The starting design was a 120-residue nanobody with no reliably predicted position on its target, the terminase small subunit from Mycobacteriaceae.

Target sequence: MPTKPRGLKAAGTRLWETVNDEFDLDNEPHKLEVLTHACRVSDAVAKLERAAAKEPLTAKGSTGQLVIHPLIGEVRAQRALLAQLIARLNFEGQEAD

Starting nanobody: QWQLVESGGGLVQAGGSLRLSCTASGFRIFPYDIGWYRQTAGNEREWVALIDTRGSTKYADSVKGRFTISRDNAKNTVYLQMNSLKPEDTAVYYCTAALVPSPTGEYDYWGQGTPVTVSS

All structures and binding outcomes described here were computed rather than measured. Residues are numbered sequentially along each chain, not by an antibody scheme. Mutations were always in the nanobody, and each variant was made from and compared with the best design so far, called the template.

## Leu99Met

Leu99 in CDR3, which had no assignable contacts, became methionine. The variant was predicted to associate about as readily as the template and was not kept. Met99 lay against target Leu82 and Ile86, plausible partners for a flexible hydrophobic side chain, but this brought no clear advantage.

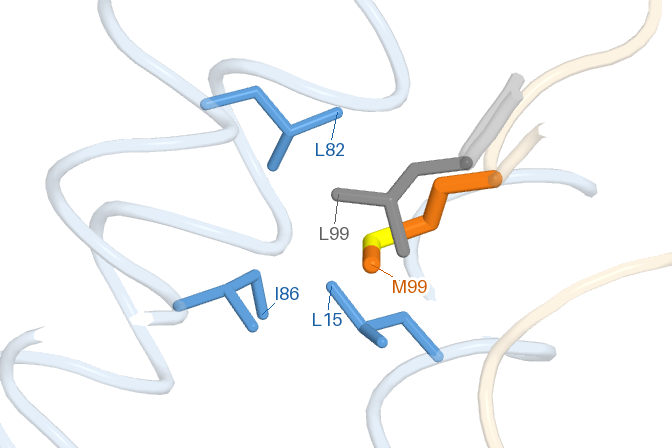
Leu99Met, with the old side chain in gray, the new one in orange, and target Leu15, Leu82 and Ile86 in blue. Dashes in these pictures mark polar contacts in a single prediction; the description keeps to bonds found in a majority of the models.

## Tyr32Val

Tyr32 in CDR1, also without defined partners, was replaced by the smaller valine. In terms of predicted binding, this was a step backward. The variant's placement was uncertain, so contacts could not explain the loss.

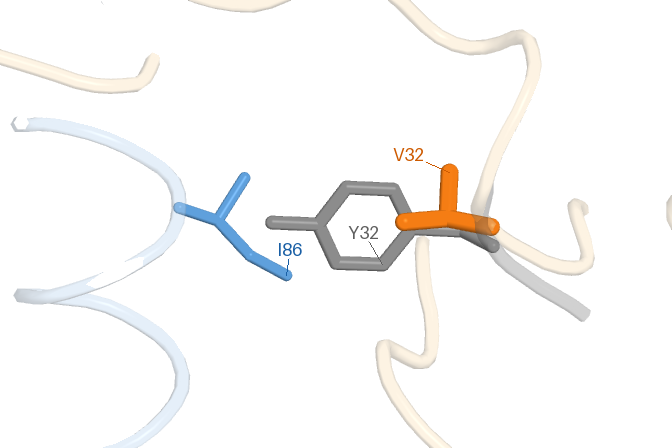
Tyr32Val, shown with target Ile86.

## Leu99Tyr + Asp108Gly

These CDR3 mutations added an aromatic ring and removed a negative charge, at positions with no established contacts. Our model suggested that the pair hindered recognition of the target. No dependable pose emerged, and neither mutation could be singled out.

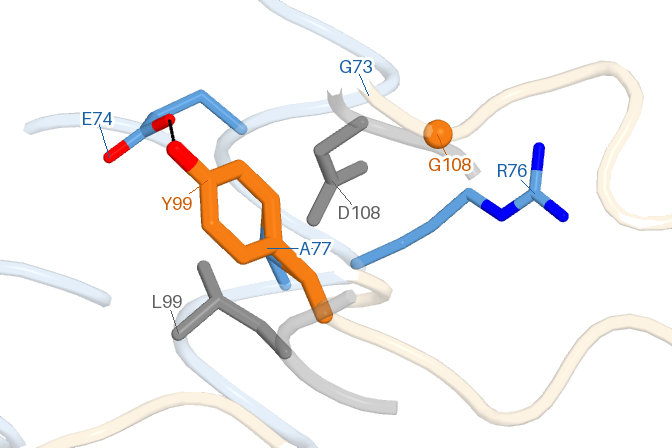
Leu99Tyr + Asp108Gly near target Gly73, Glu74, Arg76 and Ala77, with the old binder overlaid on the new pose.

## Phe30Tyr

Phe30 in CDR1, whose partners were undefined, gained a hydroxyl group. The variant was expected to associate about as readily as the template, which was retained. Its position on the target remained unresolved.

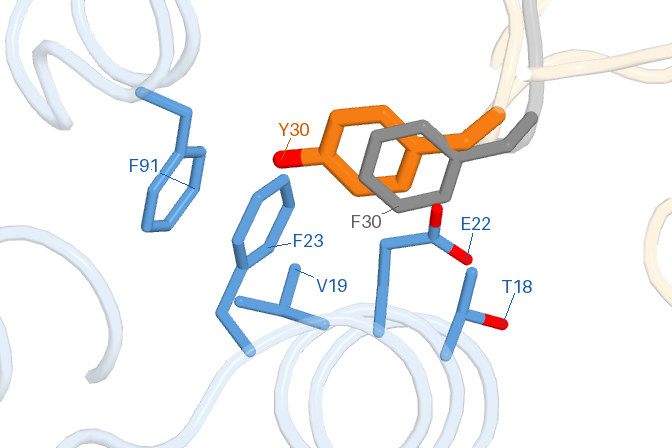
Phe30Tyr, shown with target Thr18, Val19, Glu22, Phe23 and Phe91.

## Phe30His + Ser102Asn

Phe30 became the more polar histidine and Ser102 in CDR3 became asparagine; neither had assignable contacts beforehand. For predicted binding, the pair was a setback. The complex was again too uncertain to suggest a cause.

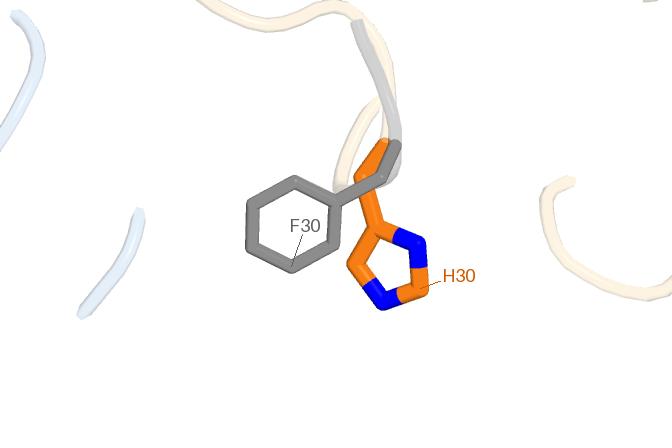
Phe30His, with the old binder overlaid on the new pose and no target residue close enough to draw.

## Asp33Gln + Glu106Gln

Two acidic residues without defined partners, Asp33 in CDR1 and Glu106 in CDR3, became neutral glutamines. Our model suggested that this enhanced recognition, and the variant became the template.

Gln106 hydrogen-bonded to the backbone of target Ile72 and Arg76 and rested against target Val75 and Arg76, whereas Gln33 made no consistent contact. An amide can donate hydrogen bonds to backbone carbonyls, as a carboxylate cannot, which may have helped. Neither mutation was tested alone, however.

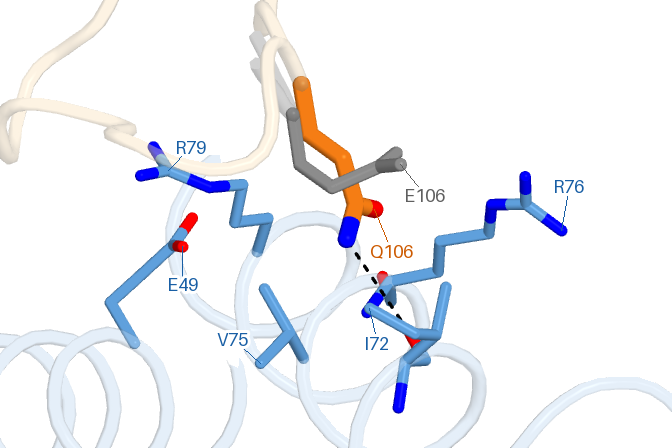
Glu106Gln, shown with target Glu49, Ile72, Val75, Arg76 and Arg79.

## Pro31Ile

Pro31 in CDR1, which only grazed target Leu15 and Thr18, became isoleucine. The variant was predicted to associate more readily than the template and was carried forward. Ile31 packed against both residues and also reached target Ile86 and Phe91. Its larger, branched side chain probably filled this mostly hydrophobic patch more completely.

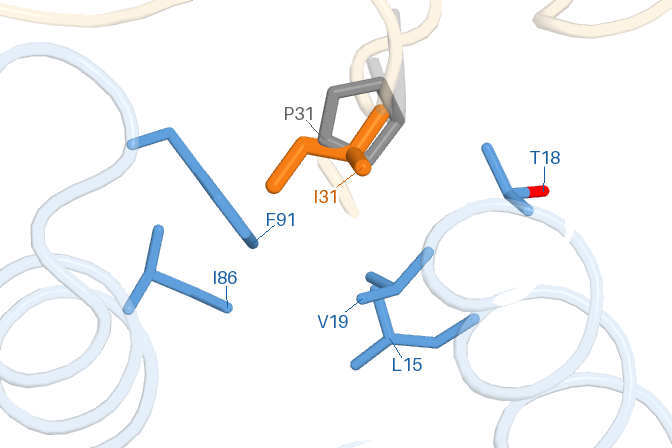
Pro31Ile, shown with target Leu15, Thr18, Val19, Ile86 and Phe91.

## Ser102His + Gln106Phe

Aromatic side chains replaced Ser102, which hydrogen-bonded to target Glu49, and Gln106, which bonded to the backbone of target Ile72 and touched target Val75 and Arg76. In terms of modelled binding, this was a step backward.

His102 kept the hydrogen bond and met target Arg79, but Phe106 found no stable partner, and binder Thr104 lost contact with target Ala52. Removal of the amide at 106 was a plausible cause, though not an isolated one.

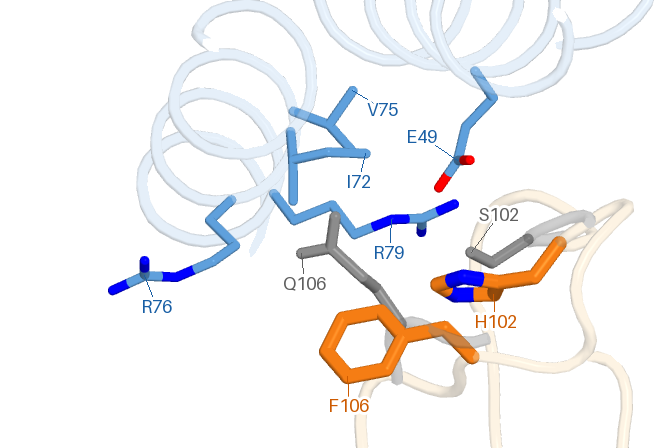
Ser102His + Gln106Phe, shown with target Glu49, Ile72, Val75, Arg76 and Arg79.

## Pro101Asp

Pro101 in CDR3, whose backbone hydrogen-bonded to target Arg79, became aspartate. Our model suggested little effect on recognition, and the template stayed. The backbone bond persisted, apparently needing no particular side chain. Binder Thr104 gained contacts with target Glu49 and Ala53, while binder Arg28 and Ile31 lost target Phe91 and Thr18, respectively. These shifts may have cancelled out.

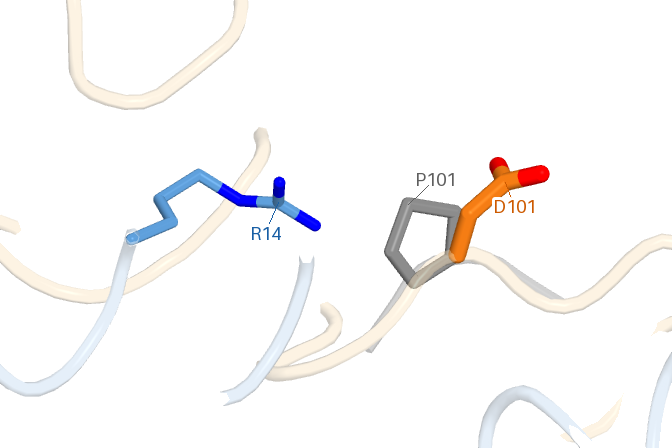
Pro101Asp, shown with target Arg14.

## Arg28Asn

Arg28 in CDR1, which lay against target Phe91 and Glu92, became asparagine. The variant was predicted to associate less readily than the template. Asn28 held no lasting contact, probably because it was too short to reach this target loop.

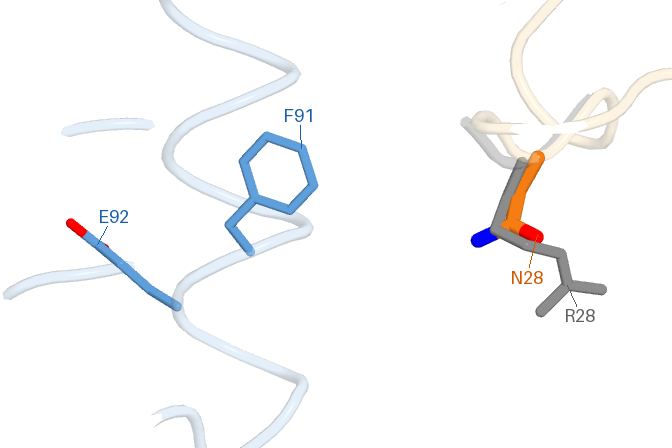
Arg28Asn, shown with target Phe91 and Glu92.

## Val100Trp

Tryptophan replaced Val100 in CDR3, which sat against target Ser42, Val45 and Ala46 and made a backbone hydrogen bond to target Arg79. For predicted binding, this was a loss.

Trp100 additionally touched target Ala11, Arg79 and Leu82 and hydrogen-bonded to target Glu49, but the backbone bond disappeared. The bulky ring may have displaced the loop, costing more than the added contacts returned.

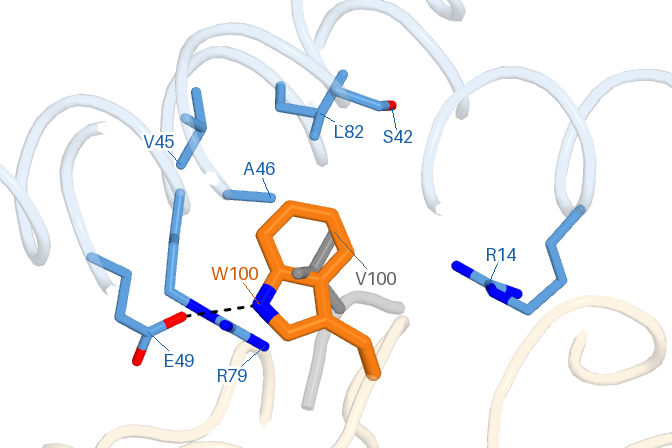
Val100Trp, shown with target Ser42, Val45, Ala46, Glu49, Arg79 and Leu82.

## Ser102Gly

This mutation removed the side chain of Ser102, a residue hydrogen-bonded to target Glu49. Our model suggested that it greatly enhanced recognition, and the variant became the template.

Gly102 only brushed target Glu49 and Arg79, but binder Thr104 gained packing and a backbone hydrogen bond with that glutamate. Glycine's conformational freedom may have let CDR3 settle more favorably. Similar Thr104 contacts had appeared with Pro101Asp without a net benefit, so they may be only part of the explanation.

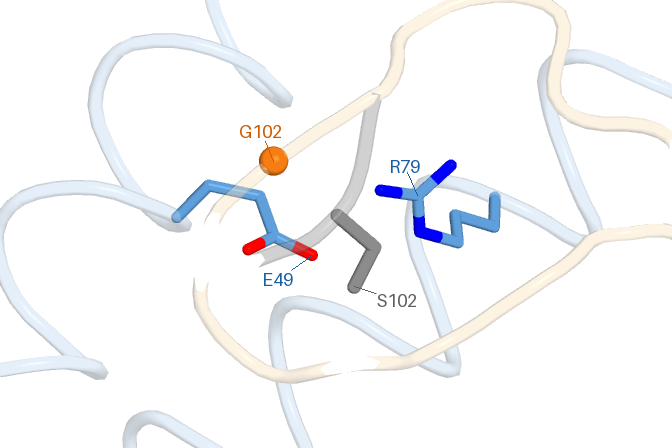
Ser102Gly, shown with target Glu49 and Arg79.

## Arg28Tyr + Gln106Trp

Large aromatics replaced Arg28, which touched target Phe91 and Glu92, and Gln106, which bonded to the backbone of target Ile72 and Arg76 and contacted target Val75, Arg76 and Arg79. The variant was predicted to associate far less readily than the template.

Tyr28 kept both partners and added target Phe23, and binder Phe30 gained target Val19. Trp106 still touched both arginines but made neither hydrogen bond. Binder Phe27 also lost its backbone bond to target Glu92, and binder Leu99 left target Leu15. The added packing apparently could not offset these losses, though each mutation's share was unknown.

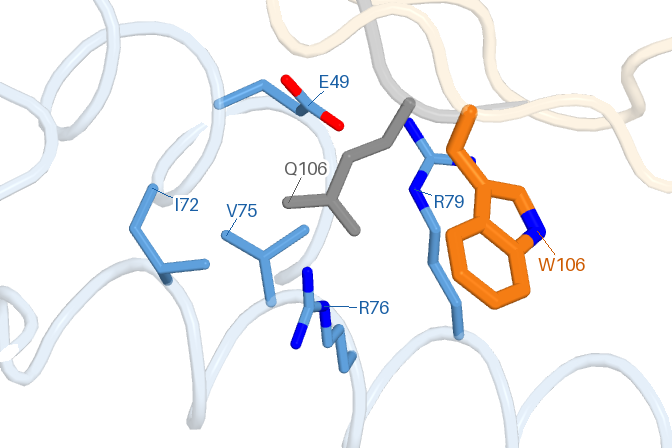
Gln106Trp, shown with target Glu49, Ile72, Val75, Arg76 and Arg79.

## Pro103Leu

Pro103 in CDR3, which rested on target Glu49 and Ala53, became leucine. In terms of computed binding, this was a step backward. Leu103 still touched the alanine but met the glutamate through a backbone hydrogen bond instead. Binder Thr104 gained target Ile72, while framework Trp2 lost target Ala87. Proline's rigidity may have helped to shape the loop.

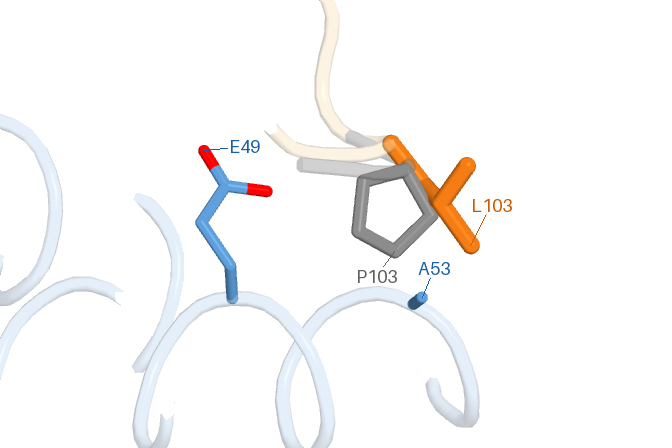
Pro103Leu, shown with target Glu49 and Ala53.

## Gly26Asp + Pro101Ser

Both replaced residues made only marginal contact: Gly26 in CDR1 with target Glu92, and Pro101 with target Arg14 and Arg79. Our model suggested that the pair hindered recognition.

Asp26 and Ser101 merely skimmed target Glu92 and Arg79, while binder Arg28, Ile31 and Leu99 lost target Phe91, Thr18 and Leu15, respectively. Repulsion between Asp26 and the target glutamate, or altered loop shapes, could have contributed, but the two mutations were not separated.

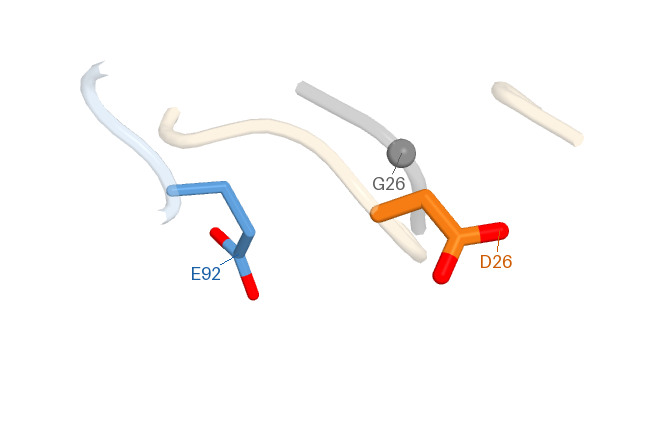
Gly26Asp, shown with target Glu92.

## Thr53Pro + Gln106Arg

Proline replaced Thr53 in CDR2, which lightly touched target Arg14 and Thr18, and arginine replaced Gln106, which bonded to the backbone of target Ile72 and Arg76. The variant was predicted to associate far less readily than the template.

Pro53 remained peripheral, Arg106 had no persistent contact, and binder Phe27 lost its bond to target Glu92. A positive charge probably fitted poorly beside target Arg76 and Arg79, although the proline could also have contributed.

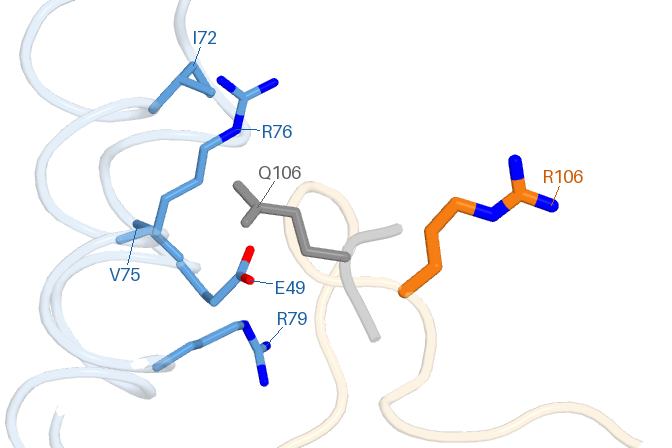
Gln106Arg, shown with target Glu49, Ile72, Val75, Arg76 and Arg79.

## Final design and target preferences

The best design carried Pro31Ile + Asp33Gln + Ser102Gly + Glu106Gln. Its predicted binding was far better than that of the starting nanobody, and its interface was modelled with confidence.

Final nanobody: QWQLVESGGGLVQAGGSLRLSCTASGFRIFIYQIGWYRQTAGNEREWVALIDTRGSTKYADSVKGRFTISRDNAKNTVYLQMNSLKPEDTAVYYCTAALVPGPTGQYDYWGQGTPVTVSS

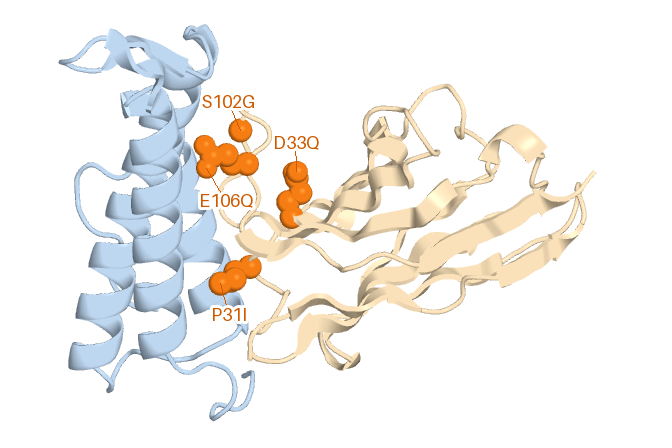
The final complex, with the target in pale blue, the binder in pale orange and the mutated side chains as orange spheres.

The predictions favored hydrophobic side chains of moderate size against the target helices. Binder Ile31 and Leu99 shared the patch around target Leu15 and Ile86, and Val100 covered target Ala11, Ser42, Val45 and Ala46. Aromatics extended this surface, with Phe30 on target Thr18, Glu22, Phe23 and Phe91, and Trp2 on target Ala87. The long Arg28 side chain and the Phe27 backbone engaged the target loop around Glu92.

In CDR3, the predictions favored well-placed polar groups: a neutral amide at 106 for the backbone of target Ile72 and Arg76, Thr104 for hydrogen bonds to target Glu49, and Asp108 for a salt bridge with target Arg79. Glycine at 102 and proline at 103 appeared to support this arrangement, while position 101 tolerated aspartate.

The predictions disfavored shortening Arg28 to asparagine, enlarging Val100 to tryptophan and exchanging Pro103 for leucine. Aromatic or positive residues at 106 also fared poorly, though always alongside another mutation. Extra packing did not pay when hydrogen bonds involving the backbone were lost.